User: Which surface of the target, an OsmC family peroxiredoxin from Mycetocola reblochoni, does this minibinder cover?

Target: MPVTSEATARWSGTLTGGDGEVALASTPGLTLPVTWASRSEGTGQTSTPEELLGAAHAACFSMAFAKVLGDEGTPPETIQATAAVTFSQGTGITGSHLLVSATVPGLTSERFAELAEQAKQNCPVSVALAGVTVTLEASLA

Starting binder: DFYEYFAKNAKNPKEAIALMLKFFDFYFSHSGLADELIKATEAAKRIVEGFSKEDLEEFLKLFNKVSQSHHWNVRQFYAMNSLSKELKRLIEQR

The predicted pose of the binder on its target:
Amino acid sequence: MPVTSEATARWSGTLTGGDGEVALASTPGLTLPVTWASRSEGTGQTSTPEELLGAAHAACFSMAFAKVLGDEGTPPETIQATAAVTFSQGTGITGSHLLVSATVPGLTSERFAELAEQAKQNCPVSVALAGVTVTLEASLA
Amino acid sequence: DFYEYFAKNAKNPKEAIALMLKFFDFYFSHSGLADELIKATEAAKRIVEGFSKEDLEEFLKLFNKVSQSHHWNVRQFYAMNSLSKELKRLIEQR
């Protein structure tokens, strides 16, 4: 049975002079501000669509990685992932670079890297980003 | 200079580990201090050159615990990974 998750954005004003906010249905009362300046100039003062996409990608990757590690018989103690998503005005979203550090008892560094690559390829958000360069750097803690 | 500070303010490997981890914990908690984390972890590589295998293993274990307790950004990840890899290299060398 399919599952649908909802997110909402509100925008006020013009692209350059306005601002907006994003909300997730599961966490009412929490909003993330967004502006064109943060997206286009990298001011860092608000969130961006790319940061939100990065959150989704990092979360999805972490779940996929937990699954492949569990299937290997070496479940993780911890996984932390970051997805650095790049926006280039005029081109669009050009890449998502995944960085992962995980504590996995009993796993060799070589096998860890292989399983992390599988997780990157199997992750549904990676699949959805097929037109975007997806890369991975994985560190066994 | 972190190397001089760490070397001057720790009498033995256990004291050096505790001191360095205190600085790392603080820098990991502040995303704007990634440059300081980079410098401190590079200095740590020099400090640990004389450590025994046992002290290196303890440092790696505690360093992983500290780093994994924080949400790190990209620059912090590379600093973390760089020190972790060097510690593993030294452990295998010993």

Advisor: The site is mostly the face of a beta sheet, running out to the target's C-terminus. Every structure and change in binding described here is a computational prediction, not an observation. The starting binder has no reliably predicted placement.

User: What does the binder mutation pair Tyr78Phe+Lys85Leu do?

Advisor: It is expected to hurt, so the start remains the current lead. Both helical positions become more hydrophobic, but neither design docks convincingly, so contacts cannot explain the decline.

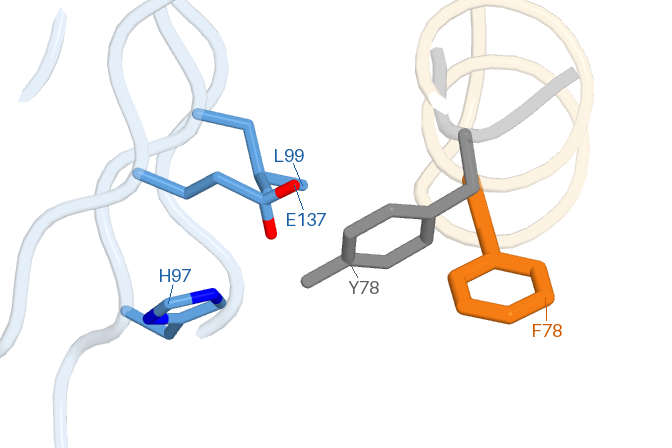
Tyr78Phe near target His97, Leu99 and Glu137, with the old side chain gray, the new one orange and target residues blue. Only one of the repeated predictions is pictured each time, with dashes for its possible hydrogen bonds; the text counts only contacts that most of the models share.

User: And His71Gln+Trp72Arg?

Advisor: The prediction is essentially unchanged, and the pair is dropped. Trading two loop rings for flexible polar side chains leaves the placement unresolved.

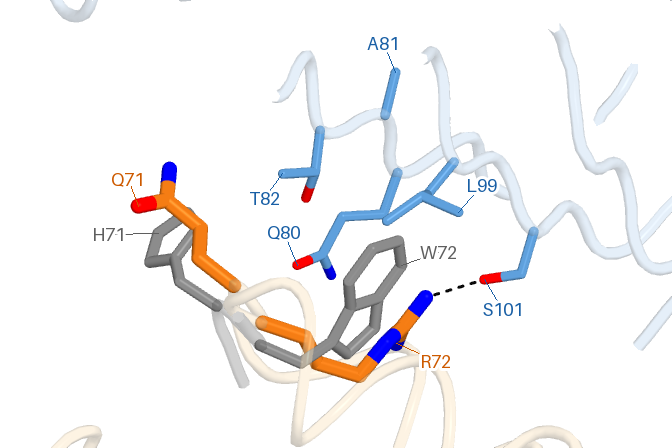
His71Gln+Trp72Arg near target Gln80, Thr82 and Ser101.

User: What about Gln68Met+Asn81Val?

Advisor: The modelled interface improves, making this the current lead. A defined pose emerges, with Met68 lying against target Thr78 and Ser101 and making a backbone hydrogen bond to target Gln80. Val81, on the next binder helix, rests on target Ser139. Nonpolar side chains probably cover these small residues at less cost than amides that must shed water, though neither mutation can take sole credit.

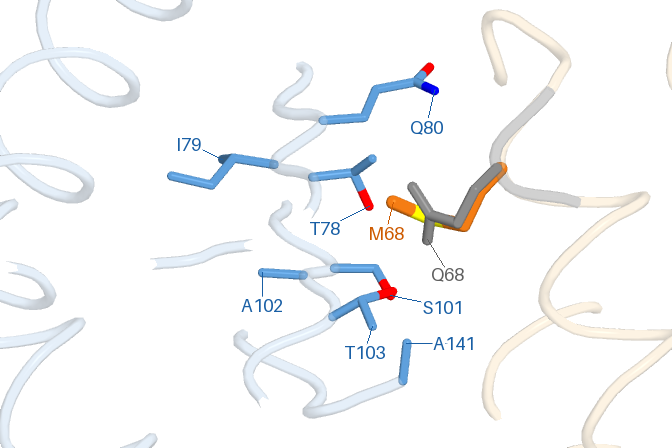
Gln68Met near target Thr78, Gln80 and Ser101.

User: How does Phe77Glu+Tyr78Gln fare?

Advisor: The modelled interface deteriorates sharply, and the lead stays. Phe77 sits on target Leu99, Val100 and Glu137, while Tyr78 touches Leu99 and Glu137 and hydrogen-bonds to target His97. With polar replacements the pose becomes uncertain, plausibly because the hydrophobic patch loses its cover.

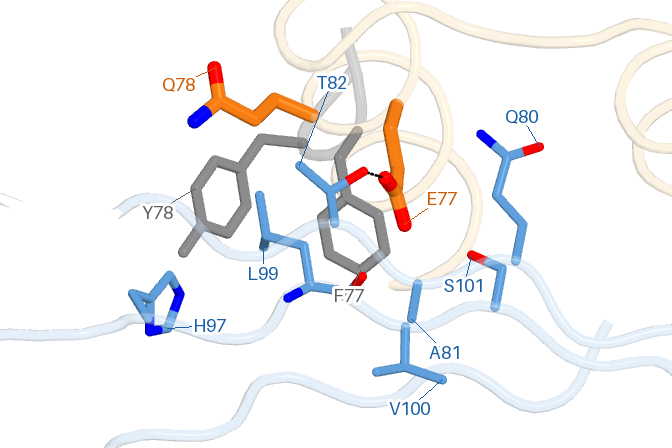
Phe77Glu+Tyr78Gln near target His97, Leu99 and Val100.

User: What happens with His70Thr+Lys88Tyr?

Advisor: This is expected to hurt badly and is discarded. In the lead, loop residue His70 makes a backbone hydrogen bond to target Gln80, and Lys88 bonds to the backbone of target Leu140. These may secure opposite ends of the site. The variant has no dependable placement, and either mutation could be responsible.

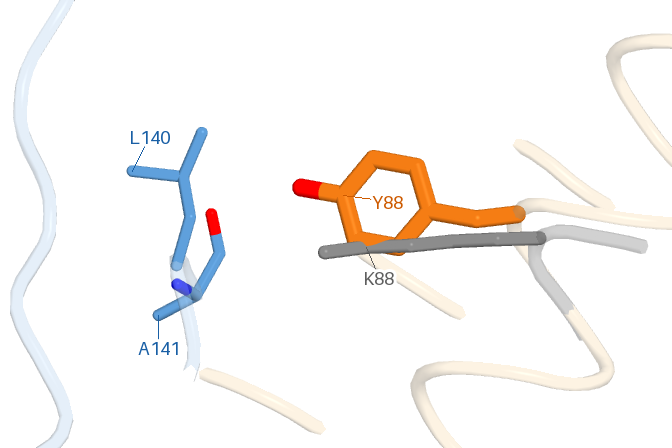
Lys88Tyr near target Leu140 and Ala141.

User: And Arg89Lys?

Advisor: The modelled interface holds level, so Arg89 stays. The positive charge is preserved, and neither side chain consistently reaches the target.

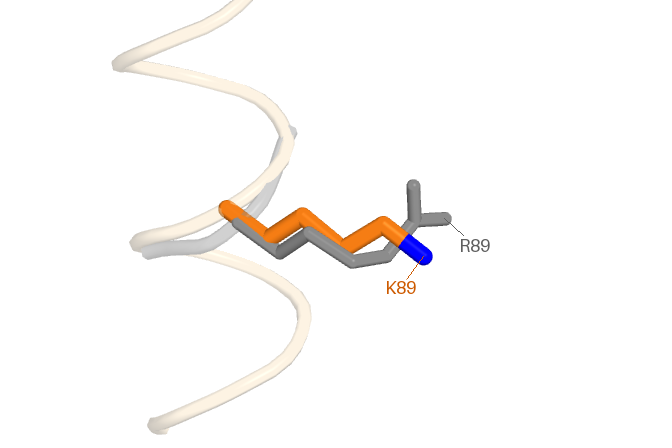
Arg89Lys, with no target residue near enough to draw.

User: What does Phe77Leu+Tyr78Met do?

Advisor: It is expected to hurt severely and is not kept. The rings' contacts around target Leu99 give way to an uncertain pose, even though both replacements are nonpolar. Hydrophobicity alone seems insufficient: broad aromatic faces or the tyrosine hydroxyl may be needed.

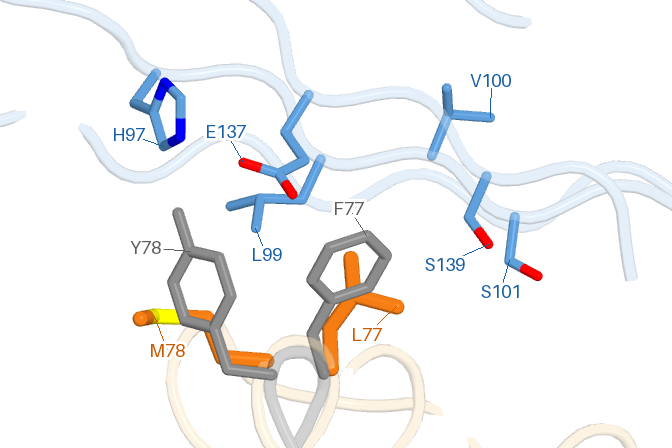
Phe77Leu+Tyr78Met near target His97, Leu99 and Glu137.

User: How about Trp72Phe+Lys85Glu+Lys88Leu?

Advisor: The modelled interface deteriorates, leaving the lead in place. Phe72 keeps tryptophan's packing on target Gln80, Thr82 and Ser101 and adds Leu99, but loses the backbone bond to Gln80. Lys85 only grazes target Glu137, and Glu85 has no lasting contact. Leucine cannot reproduce Lys88's bond to the target's Leu140 backbone. Despite small gains elsewhere, Phe77 also slips off target Glu137 and Val81 off target Ser139, so the weakness may lie at that end.

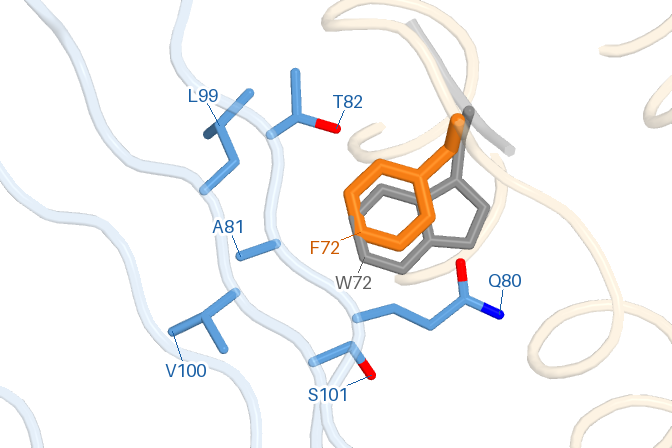
Trp72Phe near target Gln80, Thr82, Leu99 and Ser101.

User: What comes of His71Phe+Ser84Gln?

Advisor: The pair is expected to help and joins the lead. Position 71 just brushes target Gln80 either way. Ser84 makes no persistent contact, whereas the longer Gln84 hydrogen-bonds to target Ser101 and Ser139 and leans on Ala141. That reach is the likelier explanation, although this step does not isolate it.

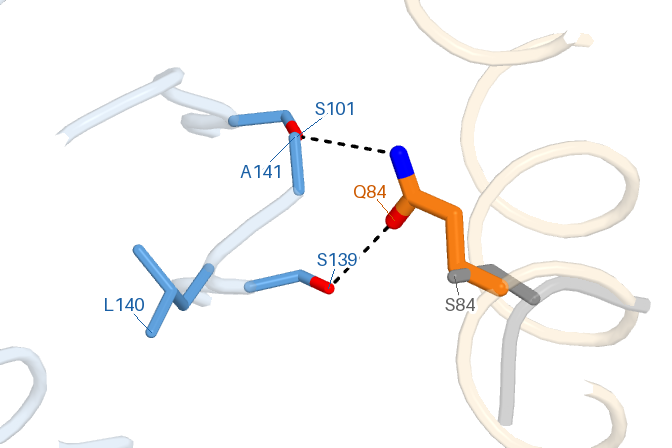
Ser84Gln near target Ser101, Ser139 and Ala141.

User: And Phe71Leu+Gln84Glu?

Advisor: Here the modelled interface deteriorates, so both are dropped. Leu71 fits closer to target Gln80, but Glu84 keeps only the bond to target Ser139, giving up Ser101 and Ala141. Val81 also leaves target Ser139, and Lys88 loses a bond to the target's Ala141 backbone. Glutamate cannot donate hydrogen bonds as glutamine does, and may be repelled by the target's terminal carboxylate.

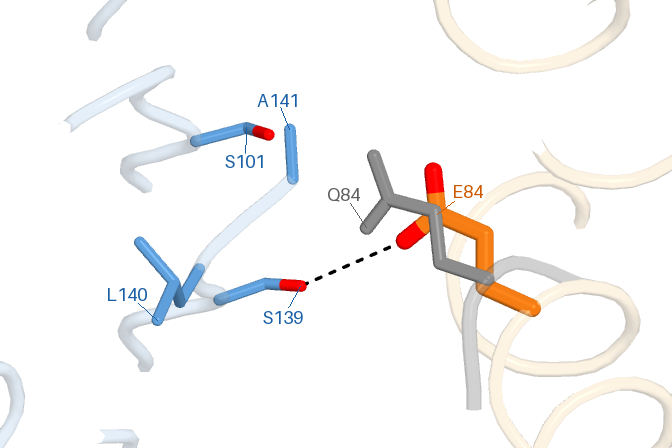
Gln84Glu near target Ser101, Ser139 and Ala141.

User: What does Trp72Val do alone?

Advisor: The modelled interface improves, and this becomes the current lead. Valine retains packing on target Gln80 and the backbone bond to Thr82, while shedding tryptophan's other contacts. Binder Ser67 gains a backbone bond to target Gln80, Met68 reaches target Ala102, and Phe77 reaches target Ser101, though Gln84 loses its bond to target Ser139. Removing bulk from the loop seems to let its neighbors settle closer.

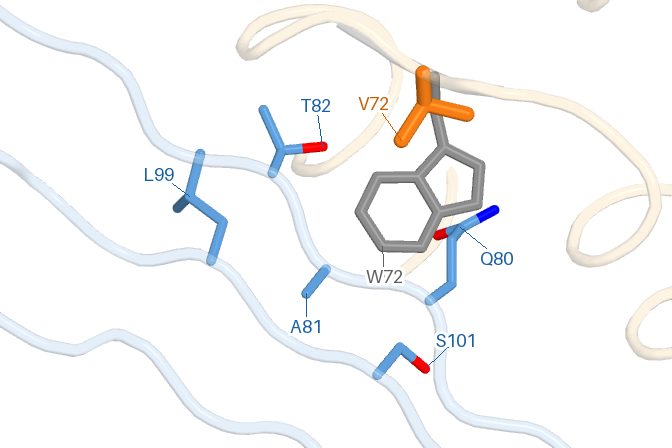
Trp72Val near target Gln80, Thr82 and Ser101.

User: What about Phe77Lys+Tyr78Ala+Gln84Arg?

Advisor: The modelled interface deteriorates greatly, and the lead stands. The rings' cover of target Leu99 and Gln84's contact with target Ala141 are replaced by an unreliable pose. This fits the other losses of both aromatics, but Arg84 may contribute.

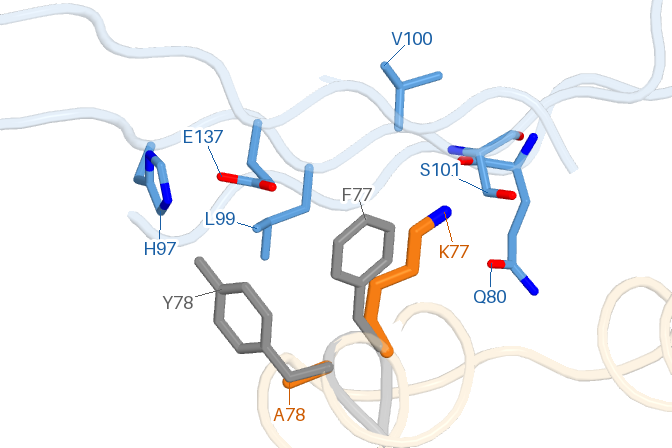
Phe77Lys+Tyr78Ala, overlaid on the earlier design's pose, near target His97, Leu99 and Glu137.

User: How does Met80Glu fare?

Advisor: It is predicted to make little difference and is not kept. Binder Met80 rests against target Gln80, whereas glutamate hydrogen-bonds to that residue and target Ser101. Tyr78 switches its hydrogen bond from target His97 to Glu137. The new bonds perhaps just repay the lost packing and the cost of desolvating a charge.

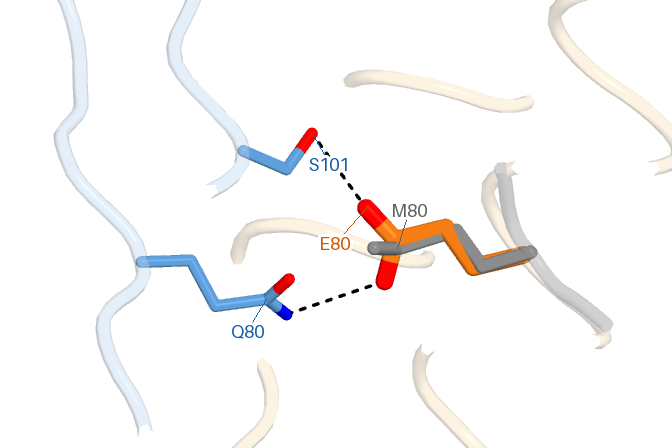
Met80Glu near target Gln80 and Ser101.

User: And His70Tyr+Met80Glu?

Advisor: Together they are expected to hurt considerably, so the lead is unchanged. Tyr70 loses histidine's backbone bond and merely skims target Gln80. Glu80 hardly reaches target Ser101, and Tyr78 loses its bond to target His97. Since Met80Glu alone is neutral, His70Tyr is implicated, perhaps by displacing the loop.

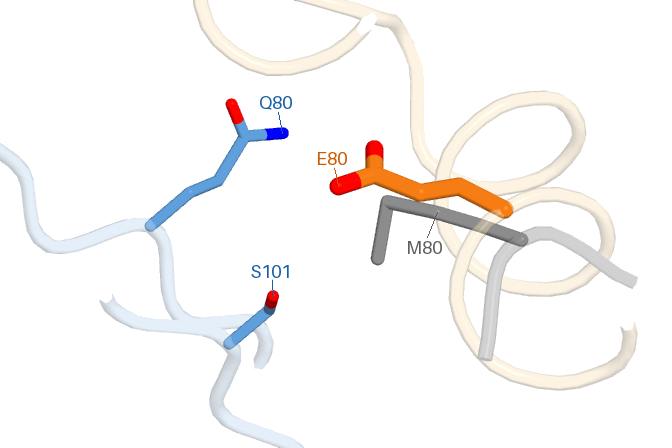
Met80Glu in this pairing, near target Gln80 and Ser101.

User: What does Phe23His+Ser67Ala+Met80Glu give?

Advisor: The modelled interface improves, and all three enter the lead. Position 23 has no regular target contact before or after, and Ala67 keeps serine's backbone bond to target Gln80. Glu80 trades methionine's packing for a bond to target Ser101. Tyr78 again switches from target His97 to Glu137, which Phe77 stops touching. Alanine may steady its helix, but the contacts do not clearly explain the gain.

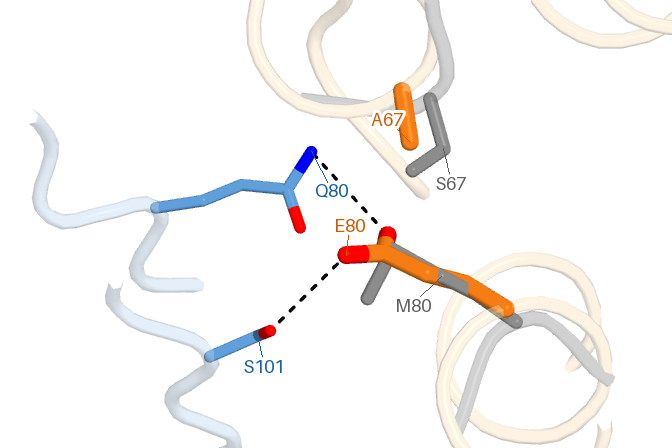
Met80Glu+Ser67Ala near target Gln80 and Ser101.

User: And Glu80Phe?

Advisor: It is expected to hurt, so glutamate stays. The ring presses on target Ser101 in place of a hydrogen bond. Tyr78 and Gln84 regain bonds to target His97 and Ser139, respectively, but Met68, Phe77 and Val81 lose packing on target Gln80, Ser101 and Ser139, in that order. The rigid ring probably crowds its neighbors.

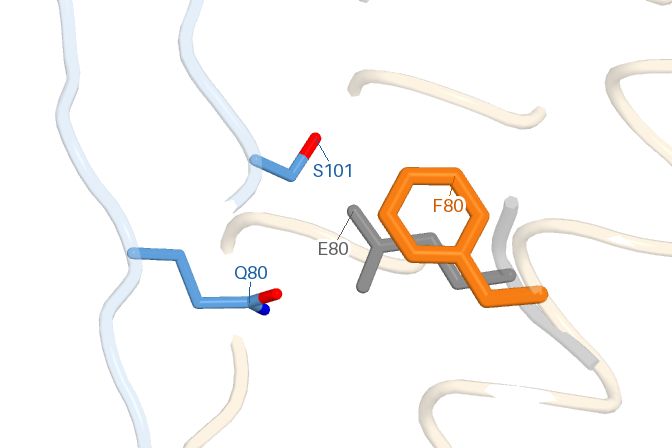
Glu80Phe near target Gln80 and Ser101.

User: Which design is best overall, and what does this target want?

Advisor: The best carries Phe23His+Ser67Ala+Gln68Met+His71Phe+Trp72Val+Met80Glu+Asn81Val+Ser84Gln. Its modelled interface is confident and far better than the start's.

Final binder: DFYEYFAKNAKNPKEAIALMLKHFDFYFSHSGLADELIKATEAAKRIVEGFSKEDLEEFLKLFNKVAMSHFVNVRQFYAEVSLQKELKRLIEQR

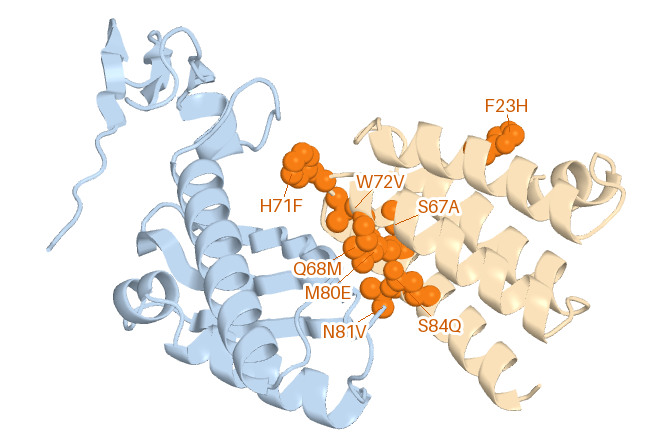
The final complex, with the target pale blue, the binder pale orange and side chains that differ from the start as orange spheres.

The predictions favor aromatic Phe77 and Tyr78 over target Leu99, flanked by nonpolar Met68 across target Thr78, Ser101 and Thr103, and Val81 on target Ser139. They favor His70 and a compact Val72 in the loop, which join Ala67 in making backbone hydrogen bonds along the target's Gln80 to Thr82 stretch. Toward the target's C-terminus, they favor binder side chains that are long and can donate hydrogen bonds: Gln84 to target Ser101 and Lys88 to the target's Leu140 backbone. Binder position 80 accepts flexible glutamate or methionine.

They argue against replacing both aromatics, or putting tryptophan at binder position 72 or phenylalanine at 80. Less certainly, since these changes come in combinations, they disfavor replacing His70 or Lys88 and placing an acid at 84.